Researcher: The target is AmpD, the 1,6-anhydro-N-acetylmuramyl-L-alanine amidase of Citrobacter freundii: MLLDEGWLAEARRVPSPHYDCRPDDENPSLLVVHNISLPPGEFGGPWIDALFTGTIDPNAHPYFAGIAHLRVSAHCLIRRDGEIVQYVPFDKRAWHAGVSSYQGRERCNDFSIGIELEGTDTLAYTDAQYQQLAAVTNALITRYPAIANNMTGHCNIAPERKTDPGPSFDWARFRALVTPSSHKEMT

The starting nanobody, numbered sequentially along its chain, is: QVQLVESGGGVVQPGRSLRLSCAASGFTLSFYPMGWYRQAPGKQRELVAYINESGLLTRYADSVKGRFTISRDNSKNTMYLQMNSLKPEDTAVYYCARINEFTDRPDYWGQGTQVTVSS

Co-folded model of the target and the binder:
Amino acid sequence: MLLDEGWLAEARRVPSPHYDCRPDDENPSLLVVHNISLPPGEFGGPWIDALFTGTIDPNAHPYFAGIAHLRVSAHCLIRRDGEIVQYVPFDKRAWHAGVSSYQGRERCNDFSIGIELEGTDTLAYTDAQYQQLAAVTNALITRYPAIANNMTGHCNIAPERKTDPGPSFDWARFRALVTPSSHKEMT
Amino acid sequence: QVQLVESGGGVVQPGRSLRLSCAASGFTLSFYPMGWYRQAPGKQRELVAYINESGLLTRYADSVKGRFTISRDNSKNTMYLQMNSLKPEDTAVYYCARINEFTDRPDYWGQGTQVTVSS
């Protein structure tokens, strides 16, 4: 899996206006895993692309009236079948974390990459989703080595308000699929 | 049309229990985080208890932790607050609220139900 100027070569590109520059053009050093389904509990529709590009029709579903005005985005979405969609180049700041903290540092959008898994807290993610998340993560680690030791869930950076990716996400399985960093030998 | 209707308030002695209900209509309760707020006379409205869409996350104000329990029954489109070991300082109007999961702010409120704890 190859990166081309902050874009995954194998992703469907859906460019979002919902991004800005990272402060001081800092390289991202944290991966944050999320889940999303729109409408809640439903998969396969065009609505996540529409939300993250600011084009969601508030009248298409009763839930959408309350979210159509929001300025939110992730870098990528991995759908149930493993399709990868990318909205924001990785060197830019997506708006995915909200009020957050990681190891004492606030504003996790500034230094993180947000990847959404189409899913819920309680439904198992698909084999295709695990394989593709690991493939994307391995490509990100090659470009941004700090990510190898900094992978977390939205629930861990915002524990008082978020639960995603939920207990249905198998962290041990995901971490086993990610290529280990070079081992440093000490004598 | 979104509506939230609280019930179960009343006057009780200290140490007793009450169960509040919040009946939702015009929307699917399971799509939204929900909260119970209260407002005592002369004070600002404060969050008492929070529950997310799935029920996996609950959060409580320090003053009620261990005494109050929020729950939801999505099949009845209803949220609850079980209030045990009530104290005079729990006297307030209690409101249920629908919360926007992306902003974490209430977007709809009930009319409120009075809870009075006095000897």

Modeller: Every structure and effect here is computed rather than measured, with outcomes drawn from comparing predicted interfaces.

Researcher: Should I prioritize Y32->R, S54->F and L57->H together? In the binder's CDR1, Y32 rests against target Y63. In CDR2, S54 grazes target D121, and L57 lies against target R161 and T163.

Modeller: No, predicted binding falls sharply. The mutant has no reliable placement on the target, and no single mutation can be blamed.

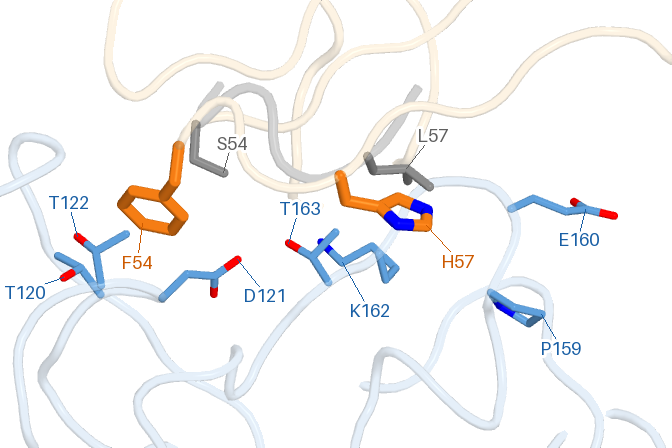
Binder L57->H and S54->F, with old side chains gray and new ones orange, beside target D121, E160 and T163 in blue. In every panel, a dashed line is a polar contact in that particular model; the text goes by what most predictions agree on, which may be fewer bonds.

Researcher: Binder D104, in CDR3, forms a salt bridge with target R161. With D104->Q, Y32->M and L57->T, would the complex be more or less stable?

Modeller: Much less stable, by prediction, with no convincing binding mode. Losing the charge pair, the aromatic ring or leucine's bulk could each contribute.

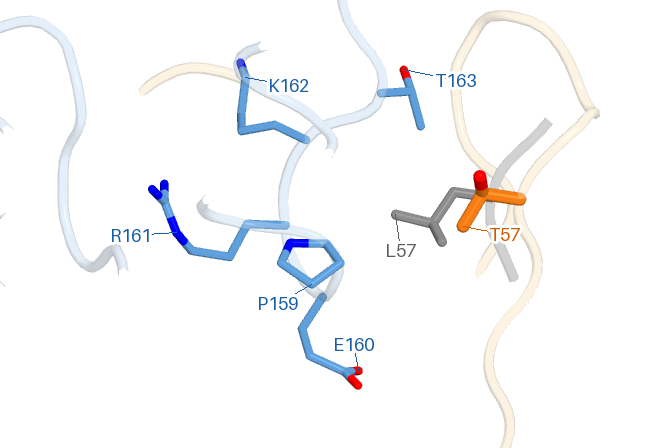
Binder L57->T with target E160, R161 and T163.

Researcher: Would L29->I in CDR1, with I99->R and E101->Q in CDR3, change binding? Only E101 has a steady contact, a hydrogen bond to target Y63.

Modeller: Yes, modelled binding is stronger, and all three enter the parent sequence. Q101 keeps that bond, and binder S54 gains one to target D121, though binder F31 leaves target H61. I29 and R99 make no lasting contact, so the source of the gain is unclear.

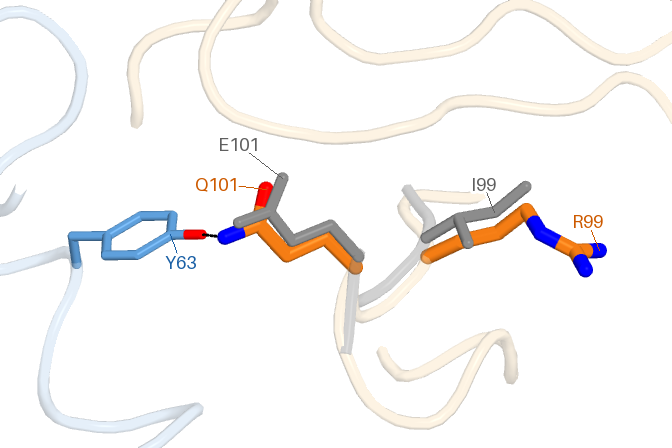
Binder E101->Q and I99->R with target Y63.

Researcher: CDR3's T103 only brushes target L70. Would T103->Y bind better or worse than the parent sequence?

Modeller: Better in the prediction, so it is kept. Y103 lies against target L70 and hydrogen-bonds to target H69 and the G66 backbone. Tyrosine probably suits this spot by offering both a broad nonpolar face and a far-reaching hydroxyl. The binder also shifts, bringing its Y50 onto target T163 and losing the hydrogen bonds from its N52 and S54.

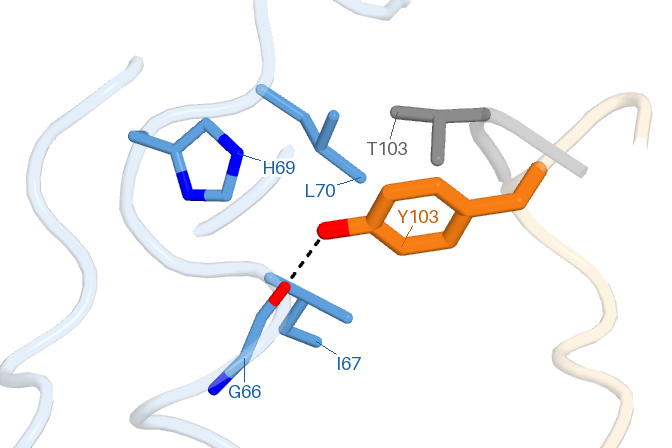
Binder T103->Y with target G66, H69 and L70.

Researcher: Can I order T58->K, R99->I and Y103->T without worrying about losing binding? CDR2's T58 has no steady partner, R99 now hydrogen-bonds to the target's R161 backbone, and Y103 holds the contacts just described.

Modeller: No, expect a large drop. K58 and I99 make no stable contact, T103 hardly reaches target L70, and the binder moves. Losing the CDR3 hydrogen bonds is a plausible cause.

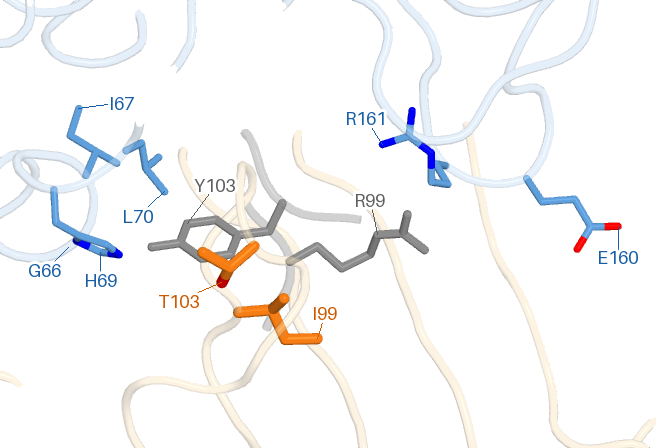
Binder Y103->T and R99->I with target G66, H69, L70 and R161.

Researcher: Binder Q101 now hydrogen-bonds through its backbone to target K162. Could Q101->W boost affinity?

Modeller: No, computed binding is greatly reduced, and no dependable complex emerges. Tryptophan has the same backbone groups, so its bulk is the likelier problem where the slimmer glutamate and glutamine both fit.

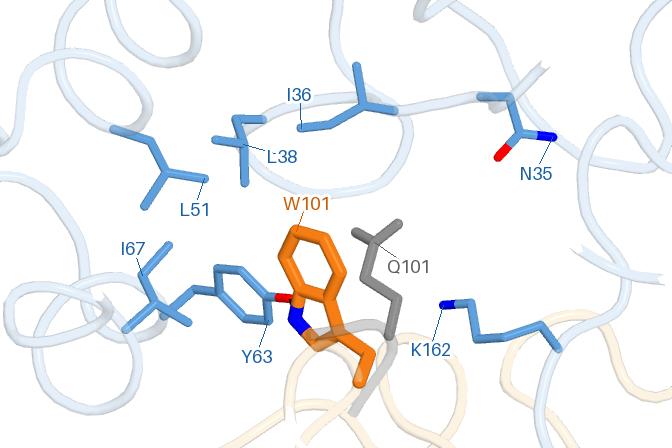
Binder Q101->W with target L38, Y63 and K162.

Researcher: Should I prioritize E53->P and L56->G in CDR2 with R105->E in CDR3? L56 leans on target T122, while the others lack steady contacts.

Modeller: Yes, though predicted binding rises only slightly. All three are carried forward. G56 just skims target T122, and P53 and E105 gain no partners, so the contacts don't explain the rise.

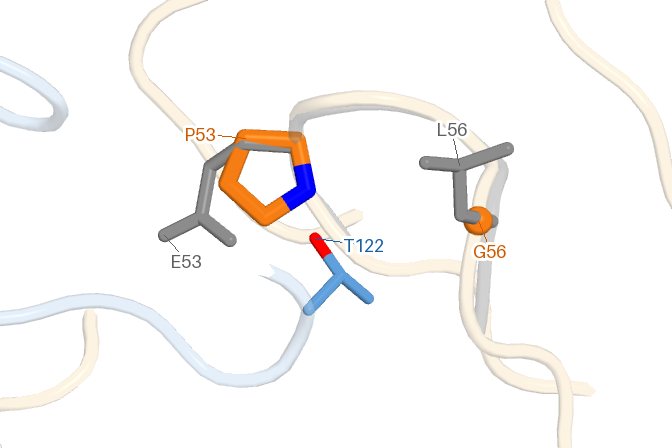
Binder L56->G and E53->P with target T122.

Researcher: Binder F102 nestles among target I36, L38, L51, Y63, I67 and L70, while D104 meets target V99 and pairs with R161. Would G56->T, F102->W and D104->T make the complex more or less stable?

Modeller: Far less stable in the model, with no trustworthy placement. Tryptophan may overfill that hydrophobic pocket, and threonine cannot form the salt bridge, but the three effects aren't separable.

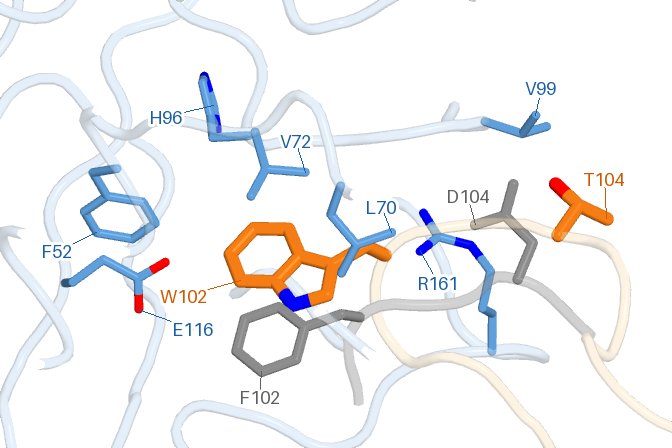
Binder F102->W and D104->T with target L70, V99 and R161.

Researcher: Binder Y32 still sits against target Y63. Would Y32->M alone bind any differently from the parent sequence?

Modeller: Yes, it is predicted to bind far more weakly, without a well-defined complex. That suggests a flexible methionine cannot substitute for the packing between two aromatic side chains.

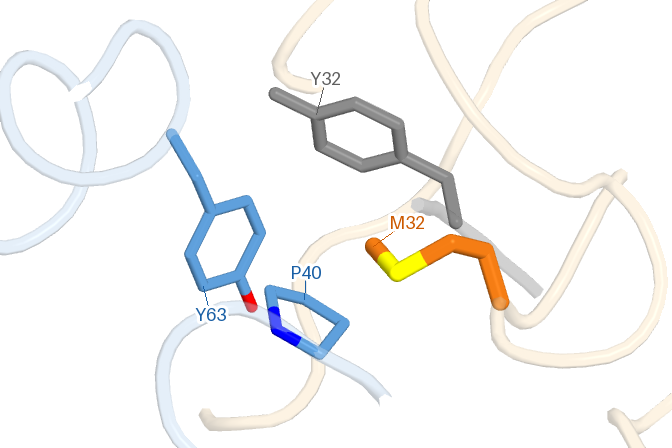
Binder Y32->M with target P40 and Y63.

Researcher: Would N52->A with L57->T bind better or worse? N52 lightly touches target D121 and T122, and L57 now covers target D121, T163 and P167.

Modeller: Worse, as modelled. A52 remains marginal. T57 keeps target T163 and hydrogen-bonds to D121 but loses P167, while binder R99 loses its bond to target R161. The new polar contact may not repay the lost nonpolar packing, although N52->A could also matter.

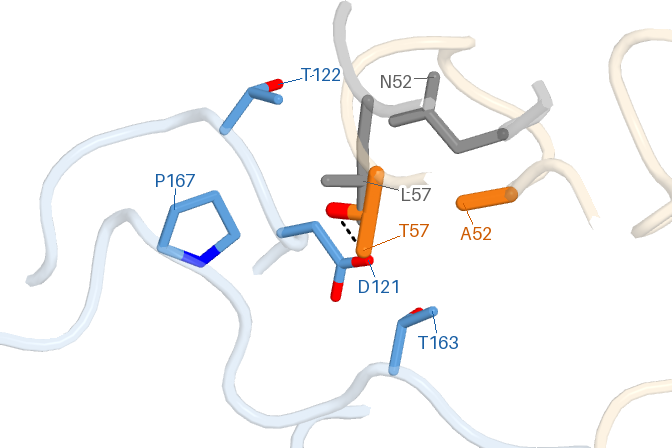
Binder L57->T and N52->A with target D121, T163 and P167.

Researcher: Can I safely order R99->I, Y103->T and E105->R? R99 bonds to the target's R161 backbone, Y103 to target G66 and H69, and E105 has no regular partner.

Modeller: No, binding is expected to drop steeply. The binder repositions, and T103 touches target L70, but those hydrogen bonds vanish, which probably contributes. Neither I99 nor R105 engages the target steadily.

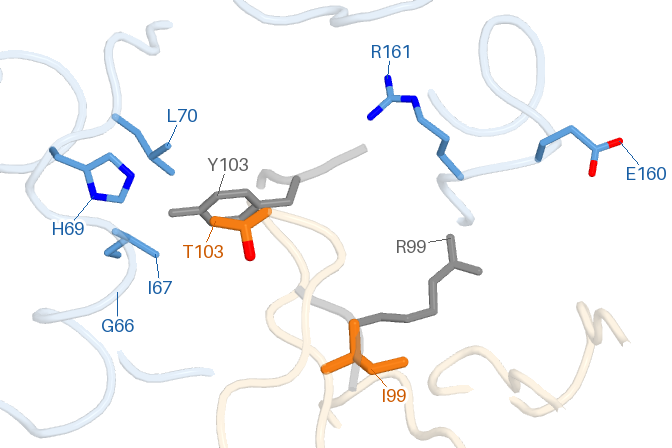
Binder Y103->T and R99->I with target G66, H69, L70 and R161.

Researcher: Could R99->Y alone boost affinity, replacing the arginine that bonds to the target's R161 backbone?

Modeller: No, predicted binding stays about level, so the parent sequence keeps R99. Y99 lies against target R161, and binder Y37 and R59 gain hydrogen bonds to target R161 and the E160 backbone, respectively. These may offset the lost bond.

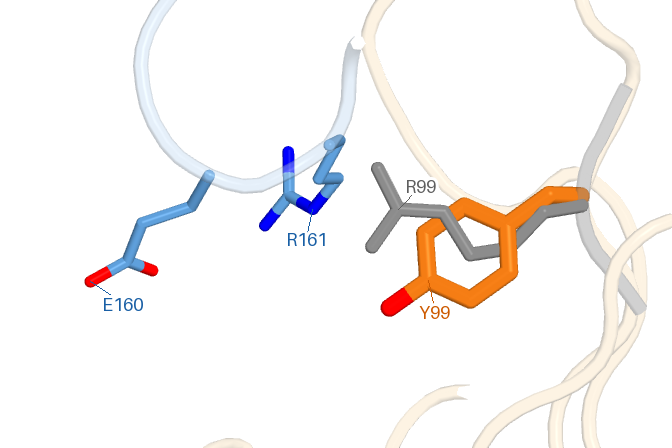
Binder R99->Y with target E160 and R161.

Researcher: Should I prioritize Y50->T, L57->K and D104->N? Y50 and L57 both contact target T163, and D104 has its salt bridge to target R161.

Modeller: No, computed binding falls a long way, leaving no credible arrangement. Adding a positive charge and removing a negative one near target R161 and K162 may be unfavorable, as may losing the ring of binder Y50.

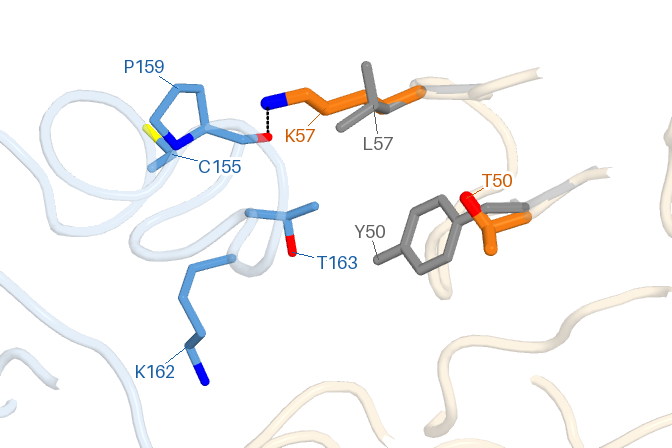
Binder L57->K and Y50->T with target P159, K162 and T163, the old binder overlaid on the new pose.

Researcher: CDR1's F31 rests on target P40 and H61, and D104 on target V99 and R161. With F31->Q and D104->Y, is the complex more or less stable?

Modeller: Much less stable, according to the prediction. Q31 keeps only target P40. Y104 touches target G98, R161 and K162 and hydrogen-bonds to H154 and the A97 backbone. These gains apparently cannot cover the losses, which include the F31 ring, the salt bridge and binder Y103's bond to target H69.

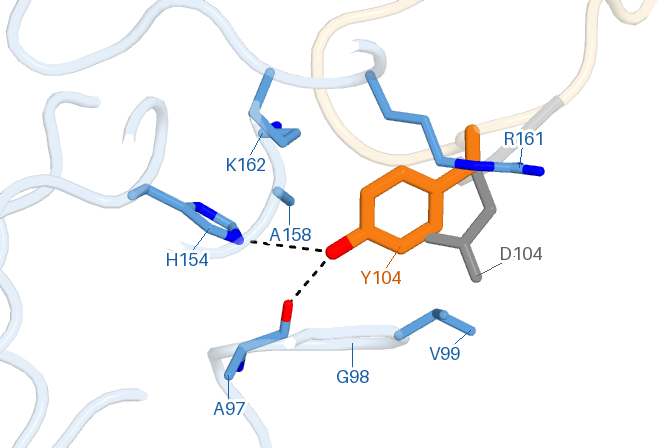
Binder D104->Y with target A97, H154 and R161.

Researcher: CDR2's G55 has no steady contact. Would G55->S change binding when combined with R99->I and Y103->T, which replace the partners of target R161, G66 and H69?

Modeller: Yes, modelled binding is far weaker, and the placement is uncertain. Every mutant combining those two reversions fares badly, which points to the pair more than to serine.

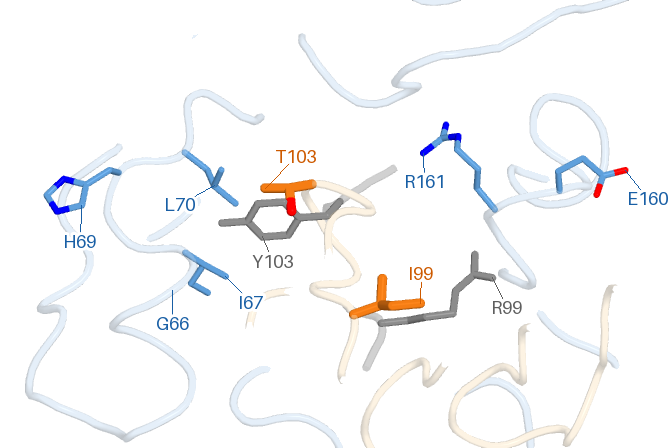
Binder Y103->T and R99->I with target G66, H69, L70 and R161.

Researcher: Would P33->G with N52->D bind better or worse than the parent sequence? CDR1's P33 has no consistent contact, and N52 grazes target D121 and T122.

Modeller: Slightly better by prediction, and both are kept. G33 gains no partner, D52 only brushes target T122, and binder R59 leaves target T163, so the contacts offer no clear reason.

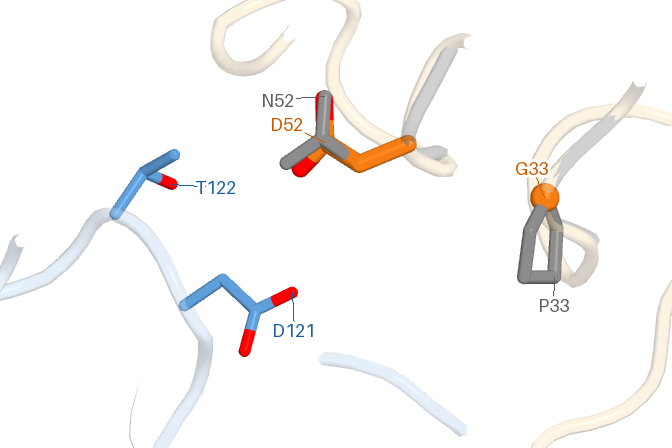
Binder N52->D and P33->G with target D121 and T122.

Researcher: Which design is best overall?

Modeller: The one carrying L29->I, P33->G, N52->D, E53->P, L56->G, I99->R, E101->Q, T103->Y and R105->E, predicted to bind far better than the start: QVQLVESGGGVVQPGRSLRLSCAASGFTISFYGMGWYRQAPGKQRELVAYIDPSGGLTRYADSVKGRFTISRDNSKNTMYLQMNSLKPEDTAVYYCARRNQFYDEPDYWGQGTQVTVSS

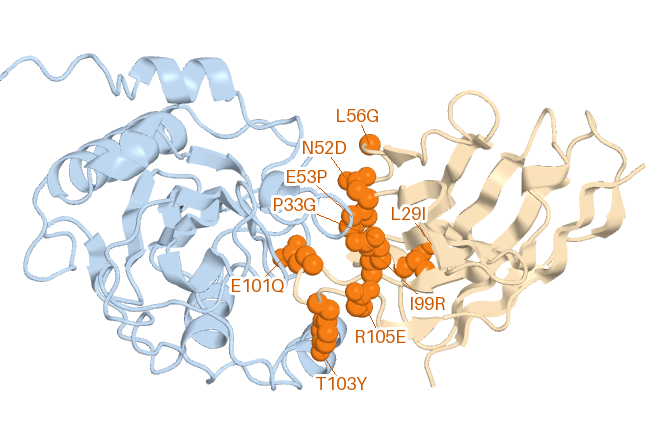
The whole final complex, target pale blue and binder pale orange, with side chains that differ from the start as orange spheres.

Researcher: What does this target want from a binder?

Modeller: The predictions favor an aromatic CDR3, with F102 in the target's hydrophobic pocket and Y103 reaching target G66, H69 and L70. In CDR1 they favor Y32 against target Y63, which binder N100 also hydrogen-bonds, and F31 on target P40 and H61. Binder Y50 and L57 supply packing around target T163. Beside target R161, arginine or tyrosine serves at binder position 99, and aspartate is favored at 104, although the final model shows it packing without the salt bridge.

Single mutations support the tyrosines at 32 and 103, whereas the preferences at 31, 50, 57, 102 and 104 rest on combined changes. The predictions disfavor methionine at 32, tryptophan at 101 and isoleucine at 99 paired with threonine at 103. Less certainly, they argue against polar replacements for L57 and against removing the charge of D104.